Designing a minibinder against an Imm8 family immunity protein

The starting design was a 93-residue minibinder, modelled across the strands and acidic loops of an Imm8 family immunity protein from Streptosporangiaceae.

Target sequence: MRAEVKGFHSPDLAWGMEIPSGDCFGIVLQIFIGPIGGDGEESFDVLICTPDYLQKQVRESGIVDGRHHLIIDTFDHQKIEYYIQKRVASIESETWDRLAEKLGRIGLWEYEDYED

Starting binder sequence: RERYRTVRVEVLRLDDGDRFRLTALTRRPPAALVAEVASPTGGGLSPRVEAGSRRDAELVAAALALALAPARSLPPERFAPGEERTVPVTPRL

Folding the sequences together gives this model.
Amino acid sequence: MRAEVKGFHSPDLAWGMEIPSGDCFGIVLQIFIGPIGGDGEESFDVLICTPDYLQKQVRESGIVDGRHHLIIDTFDHQKIEYYIQKRVASIESETWDRLAEKLGRIGLWEYEDYED
Amino acid sequence: RERYRTVRVEVLRLDDGDRFRLTALTRRPPAALVAEVASPTGGGLSPRVEAGSRRDAELVAAALALALAPARSLPPERFAPGEERTVPVTPRL
């Protein structure tokens, strides 16, 4: 089973239309991923930030785990999307749940550690 | 940093102009939710919600609440009758 990106969304800006101002920012990108040619999708979240933003976080909290950070110098929707799509395309597994666990290496899976 | 749950919703403005059909694009059962709602400002609900678990029912309920807000995620005055769009709805947990 292989996955594809179904879409992108950000709660912080209009993705595909807006660019963050300045060179110290952190925005959440939600990546919708589902089976190739199949119906449905689940979200995998990353924080897109600059090195200056990351340094600010470290100064404020002392330690940042760094998981699911995408650290960039220049904000470019197409470059970010291409990078993510390439990483998603490189992952394969037998079932969706196993595939989504591997996709959890790219972004925070909405069902990570989910217990009924 | 806050955790999000996200549902993409297909929104169809019905021909009477004051109702919307909402279809959630979820993978976890059921694969889709269909709801018909009156006026985005009025908040009247006549949804049919099919979910395979309490967890999915809660996600769908949160998505409907956000989609029905007269709010920033769903600007109904910008839809022509019969127009279809896909809108993400992201409740915070």
């Amino acid at each position: 089973m292989r996955a594809e990106v179904k879409g992108f969304h950000s709660p912080d800006l209009a993705w595909g239309m807006e660019i963050p101002s300045g060179d110290c920012f952190g925005i959440v990108l939600q990546i919708f991923i589902g089976p190739i040619g199949g119906d449905g999708e689940e979200s995998f979240d990353v924080l897109i930030c600059t090195p200056d933003y990351l340094q600010k976080q470290v100064r404020e909290s002392g330690i940042v785990d760094g998981r699911h950070h995408l650290i960039i110098d220049t904000f470019d929707h197409q470059k970010i999307e291409y990078y993510i799509q390439k990483r998603v395309a490189s992952i394969e597994s037998e079932t969706w749940d196993r595939l989504a666990e591997k996709l959890g290496r790219i972004g925070l899976w909405e069902y990570e550690d989910y217990e009924d | 940093r806050e955790r999000y749950r996200t549902v993409r919703v297909e929104v169809l403005r019905l021909d009477d102009g004051d109702r919307f059909r909402l279809t959630a694009l979820t993978r976890r059962p059921p694969a889709a939710l269909v709801a018909e709602v009156a006026s985005p400002t009025g908040g009247g609900l006549s949804p049919r919600v099919e979910a395979g678990s309490r967890r999915d029912a809660e996600l769908v309920a949160a998505a409907l609440a956000l989609a029905l807000a007269p709010a920033r995620s769903l600007p109904p005055e910008r839809f022509a009758p019969g127009e279809e769009r896909t809108v993400p709805v992201t409740p915070r947990l």

On the target's strands, binder T6 hydrogen-bonded to Q30 and lay against F32, while binder R8 touched F32 and formed a salt bridge with nearby E41. Binder P88 and T90 met target H9, and binder Y4 covered target P11 and V28. Binder R27 stretched along target P35, G40 to E42 and W96, and its neighbour R28 paired with target E42 and D97. Toward the target's C-terminus, binder R3 hydrogen-bonded to the backbone of W109 and E112, and binder R55 rested on Y114.

Every structure described here, and every gain, loss or tie, was computed rather than measured. Each variant introduced mutations into the working design, meaning the best binder up to that point.

1. For R28L, the model expected binding to fall. Binder R28 had formed salt bridges with target E42 and D97 and leaned on Y111. Leucine has no charge to offer these acids, which probably explained the loss, although the variant could not be placed reliably on the target.

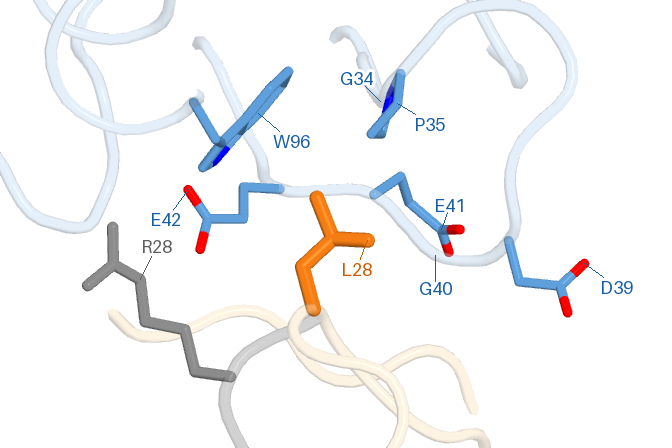
Binder mutation R28L near target P35, E42 and W96, with the old side chain gray, the new one orange and target residues blue. In every panel, a dashed line is a polar contact in that particular model; the text goes by what most predictions agree on, which may be fewer bonds.

2. Y4R registered as roughly level in predicted affinity. The binder's loop tyrosine had covered target P11 and V28, and the arginine's position was uncertain. The tie suggested that the aromatic ring was dispensable, but the starting design stayed in place.

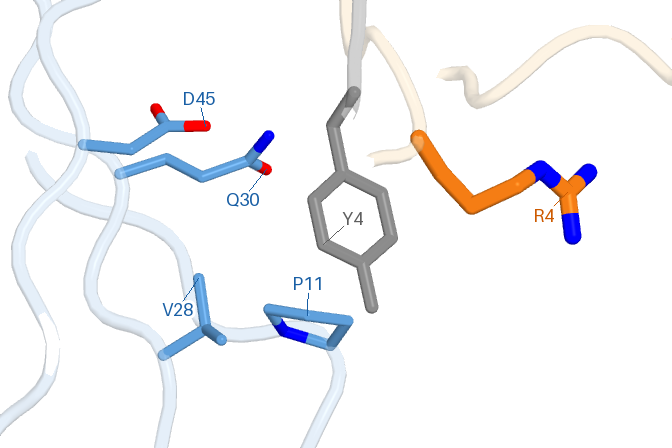
Binder mutation Y4R beside target P11, V28, Q30 and D45.

3. As a result of V34T, predicted affinity decreased. Binder V34 sat in a loop with no lasting target contact, and the variant had no dependable binding geometry. The contacts did not explain this loss.

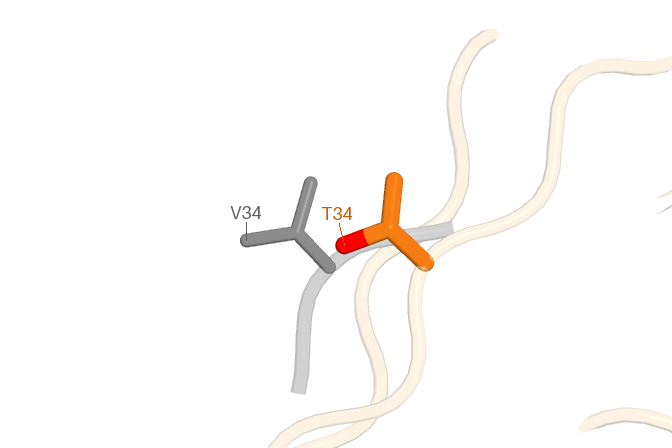
Binder mutation V34T, overlaid on the earlier design's pose, with no target residue close enough to draw.

4. Following R3L/R8L/T26V/R27K, computed affinity fell below that of the working design. Leucines could reproduce neither the hydrogen bonds from binder R3 to the target backbone nor the salt bridge from binder R8 to target E41. Those losses were plausible causes, but with simultaneous mutations and an uncertain complex, none could be singled out.

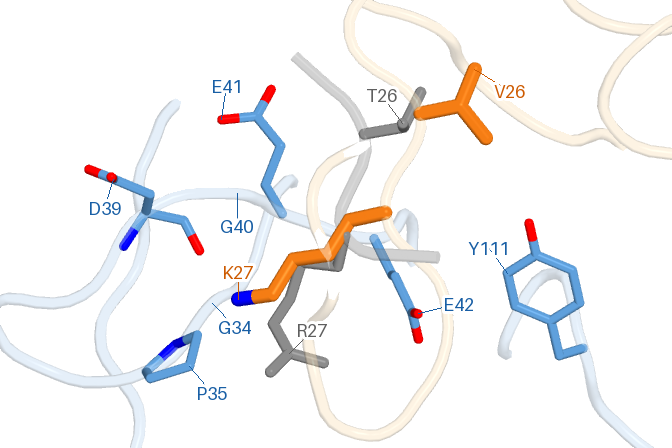
Binder mutations R27K and T26V, overlaid on the earlier pose, near target P35, G40, E41 and E42.

5. For T6S/R28T/R55F/T90W, the model expected weaker binding. Binder T6 and T90 had hydrogen-bonded to target Q30, binder R28 had paired with target E42 and D97, and binder R55 had lain on target Y114. No trustworthy arrangement emerged. Removing the charge at position 28 echoed variant 1, though the other mutations may have contributed.

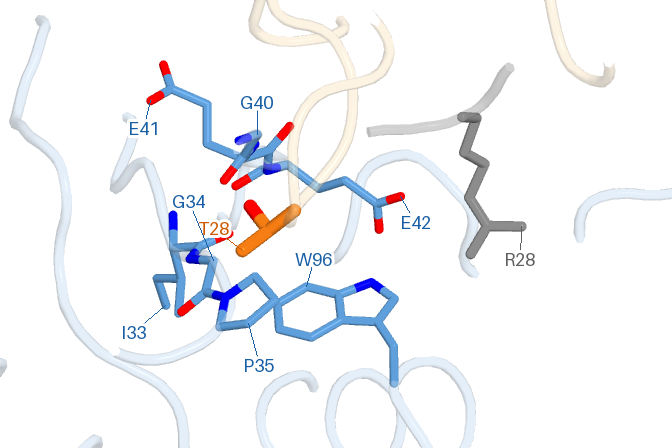
Binder mutation R28T, overlaid on the earlier pose, near target P35, E42 and W96.

6. R3N/R8W/R55Y/T90N was flagged for lower predicted affinity. It removed the binder arginines that had met target W109, E41 and Y114, and altered the threonine bonded to target H9 and Q30. The new contacts were unclear, but shedding positive charge probably suited this acidic surface poorly.

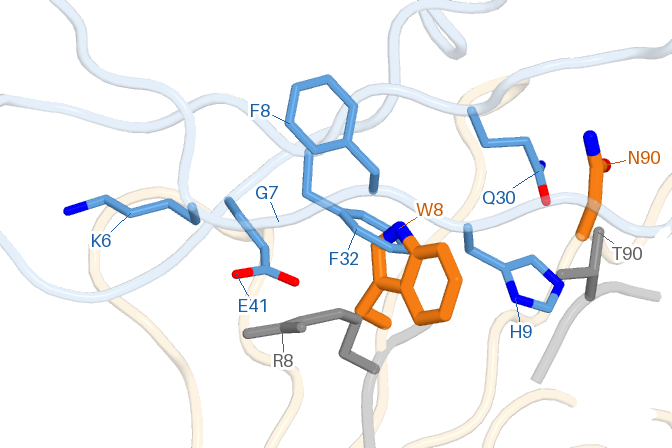
Binder mutations R8W and T90N, overlaid on the earlier pose, near target H9, Q30, F32 and E41.

7. As a result of L25M/V34T/P70A/E84R, predicted affinity increased greatly, and this became the working design. Binder L25 had only grazed target G40 and E41, whereas M25 lay against E41 and made a backbone-to-backbone hydrogen bond with it. Binder R5 and D56 also gained hydrogen bonds to target Y111 and Y114, respectively. The other mutated residues made no lasting target contact, and V34T alone had been unfavorable. Methionine may have seated its loop better, or replacing proline may have steadied the binder's first helix, but neither effect was isolated.

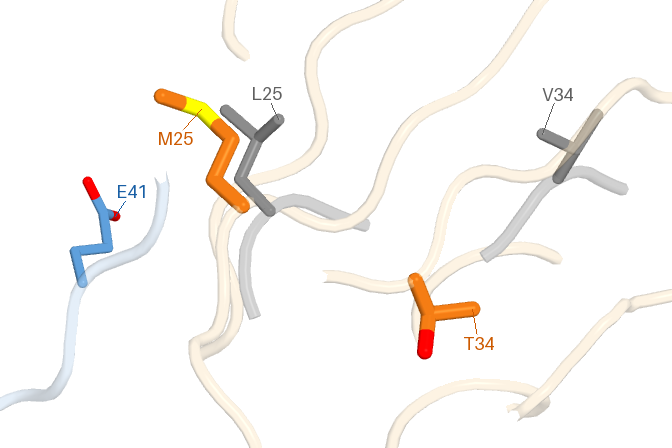
Binder mutations L25M and V34T, shown with target E41.

8. Following R55N, modelled affinity dropped far below that of the new working design. Binder R55, in the first helix, had rested on target Y114 and hydrogen-bonded to the backbone of E115. Asparagine was probably too short to do both, and the model found no convincing placement for the variant.

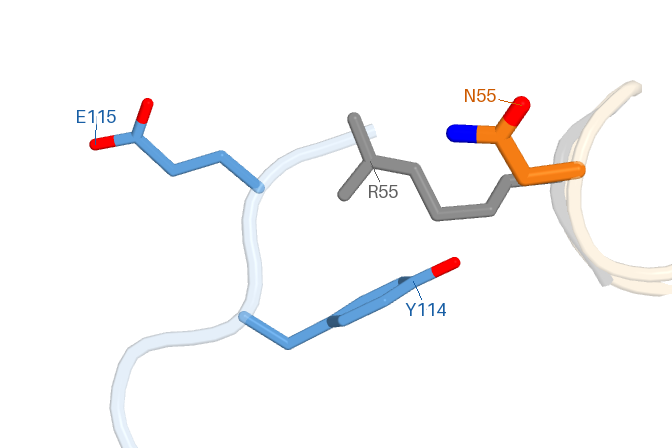
Binder mutation R55N, overlaid on the earlier pose, beside target Y114 and E115.

9. For R55S, the model expected binding to fall steeply. The complex was again uncertain. Serine, like asparagine, can form hydrogen bonds, so polarity alone seemed insufficient: engaging target Y114 and E115 apparently took arginine's reach, its charge or both.

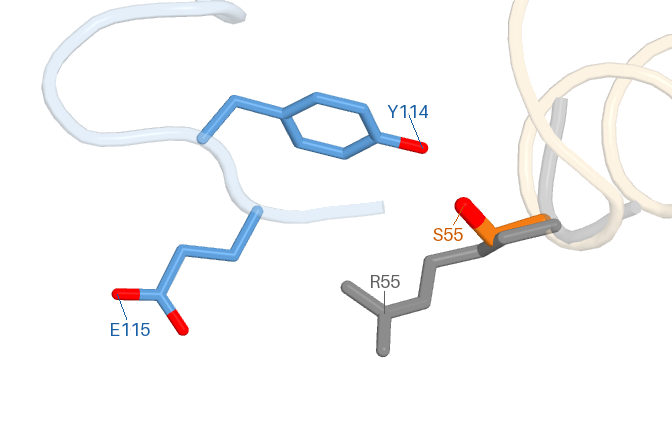
Binder mutation R55S, overlaid on the earlier pose, beside target Y114 and E115.

10. R1K/Y4R registered a rise in predicted affinity, and both mutations were carried forward. Binder K1 gave up the contact R1 had made with target V28, and binder R4 only brushed target P11 and Q30. Meanwhile, binder R5 settled against target Y111. Loosening the N-terminal loop may have let it shift usefully. Y4R had been neutral in an earlier background, so the credit could not be divided.

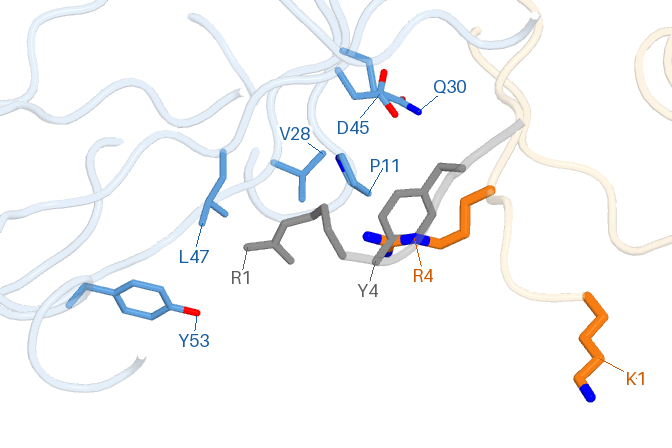
Binder mutations Y4R and R1K near target P11, V28, Q30 and D45.

11. As a result of R8Y, predicted affinity decreased sharply. From the binder's first strand, R8 had hydrogen-bonded to the backbone of target K6, lain on F32 and formed a salt bridge with E41. Tyrosine could in principle pack against phenylalanine but could not replace the charge pair, a likely reason for the loss. Its own contacts remained unresolved.

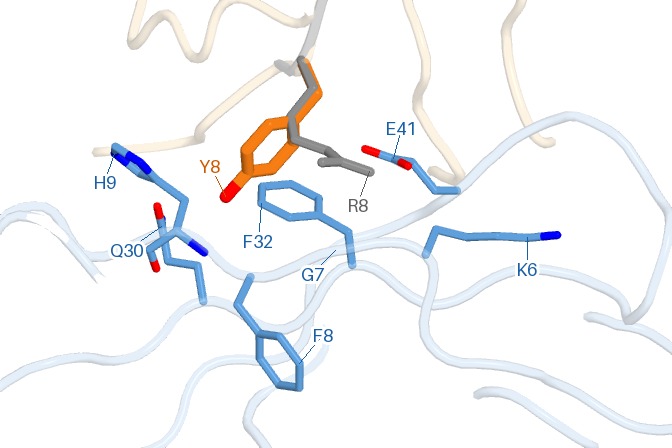
Binder mutation R8Y, overlaid on the earlier pose, near target K6, F32 and E41.

12. Following T26V/R28Q, computed affinity was far lower than for the working design. Binder T26 had merely skimmed target G40 and E41, whereas binder R28 had held target E42, D97 and Y111. Glutamine's lack of charge was therefore the likelier cause, although the mutations were not separated and the variant could not be positioned with confidence.

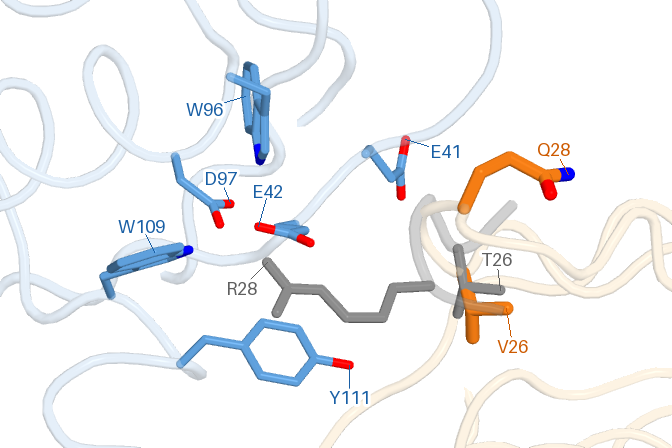
Binder mutations R28Q and T26V, overlaid on the earlier pose, near target E41, E42, D97 and Y111.

13. For R4M/R8S/R55N/P88V, the model expected much weaker binding. No reliable complex was obtained. R55N had already been very costly alone, and serine at binder position 8 could not keep the salt bridge to target E41. Any effect of changing binder R4, or binder P88 against target H9, was obscured.

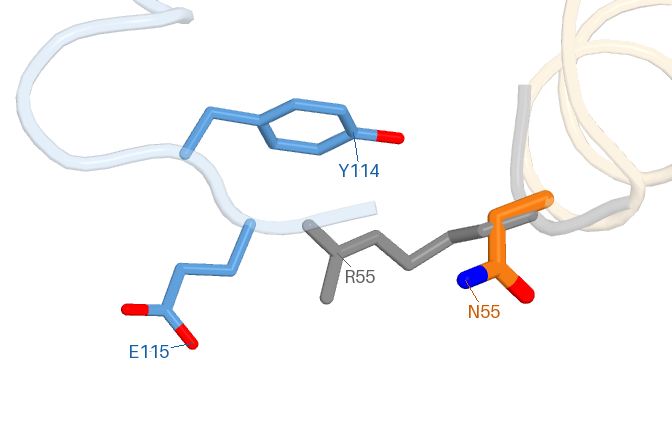
Binder mutation R55N from this variant, overlaid on the earlier pose, near target Y114 and E115.

14. T6I was flagged for a large drop in predicted affinity. Binder T6 had combined a hydrogen bond to target Q30 with packing against F32. Isoleucine keeps the branched shape but adds bulk and lacks the hydroxyl. Either difference could have mattered, and the variant's placement was too uncertain to tell.

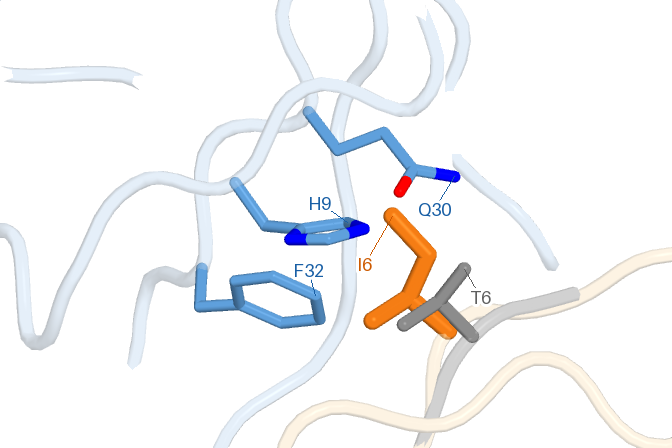
Binder mutation T6I, overlaid on the earlier pose, beside target H9, Q30 and F32.

15. As a result of L12E, predicted affinity increased, and the mutation joined the working design. Neither residue at this position in the binder's first strand made lasting contact with the target. However, binder R3 gained a salt bridge with target D45 and a hydrogen bond to the backbone of L108. The benefit appeared indirect, by a route the contacts did not reveal.

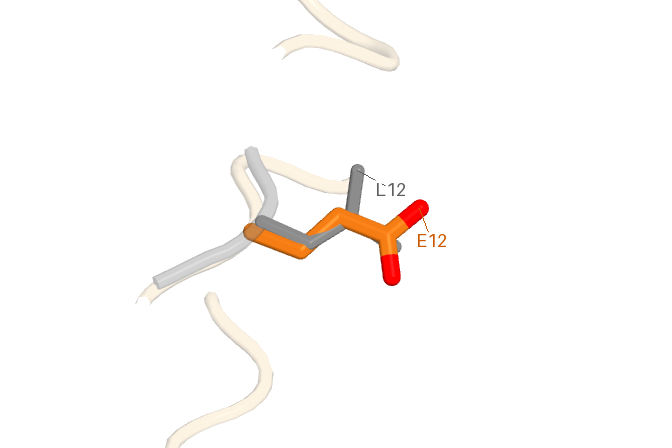
Binder mutation L12E, with no target residue close enough to draw.

16. Following R3Y/R5Q/T26L/R28H, modelled affinity fell far short of the working design's. Binder R3 had paired with target D45, binder R5 with target E110, and binder R28 with target E42 and D97. Their largely neutral replacements presumably dismantled this network, though the new contacts and each mutation's share stayed unknown.

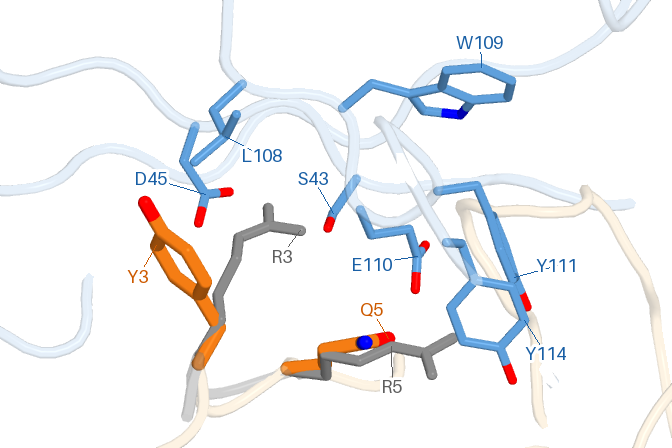
Binder mutations R3Y and R5Q, overlaid on the earlier pose, near target D45, L108, E110 and Y111.

17. For R27K, the model expected binding to weaken greatly. Binder R27 had lain against target G40, E42 and W96 while its backbone bonded to that of E41. Lysine preserved the charge, yet the variant had no well-defined placement, suggesting that arginine's length and flat guanidinium group mattered for packing here.

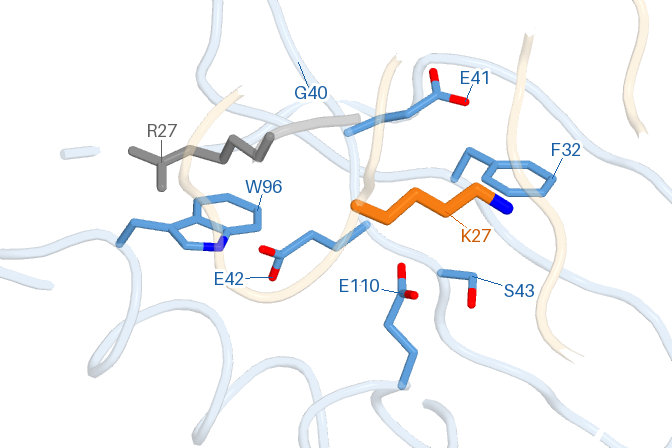
Binder mutation R27K, overlaid on the earlier pose, near target G40, E41, E42 and W96.

18. R55K/D56V registered a steep decline in predicted affinity. Binder K55 lost the hydrogen bond to the backbone of target E115 and scarcely reached Y114. Binder V56 only grazed target Y111 and Y114, to which aspartate had hydrogen-bonded. Both mutations thus loosened the helix's contacts, and extra packing by binder R27 on target P35 and E41 evidently did not compensate.

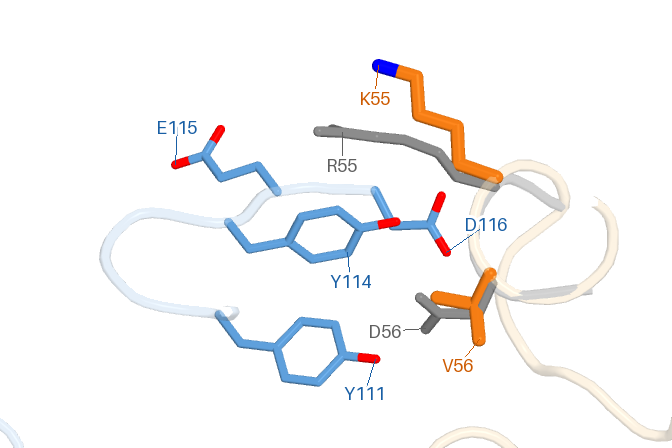
Binder mutations D56V and R55K beside target Y111, Y114, E115 and D116.

19. As a result of R4M/D56M, predicted affinity decreased greatly. Binder M56 still lay against target Y111 and Y114 but made no hydrogen bonds to them, and binder M4 had no lasting contact. Binder R3 also lost its salt bridge to target D45, while binder R5 and R55 lost hydrogen bonds to target Y111 and E115. A new bond from binder R5 to the backbone of target E110 did not offset this. Packing alone seemed inadequate at position 56, though R4M may have shared the blame.

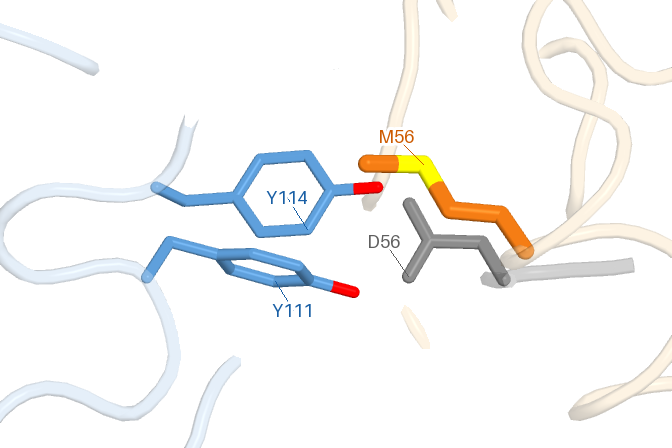
Binder mutation D56M beside target Y111 and Y114.

The best design overall was variant 15, which carried R1K/Y4R/L12E/L25M/V34T/P70A/E84R. It was predicted to bind far better than the start, with a confidently modelled interface.

Final binder sequence: KERRRTVRVEVERLDDGDRFRLTAMTRRPPAALTAEVASPTGGGLSPRVEAGSRRDAELVAAALALALAAARSLPPERFAPGERRTVPVTPRL

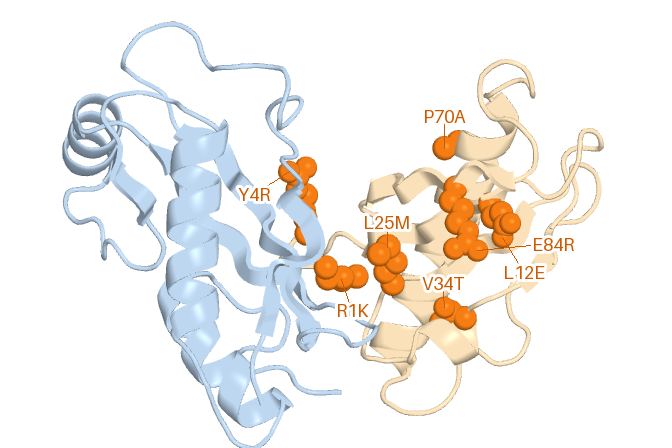
The whole final complex, with the target pale blue, the binder pale orange and side chains that differ from the start as orange spheres.

The predictions favored a binder that met this acidic target with arginines: R8 at target E41 and F32, R28 between target E42 and D97, R27 against target W96, and R55 along target Y114 and E115. They also favored a small, hydroxyl-bearing threonine at binder position 6, beside target Q30 and F32. Single mutations supported each of these choices. Contacts and combined mutations gave less direct support to binder R3 and R5 at target D45 and E110, binder M25 at target E41, and a hydrogen-bond acceptor, binder D56, at target Y111 and Y114.

The predicted gains came from mutations at the edge of the interface or away from it, with the central side chains left intact. The changes to avoid were neutralizing or shortening the interface arginines, treating lysine as their equivalent, and replacing the binder's hydrogen-bonding T6 or, probably, D56 with hydrophobic residues.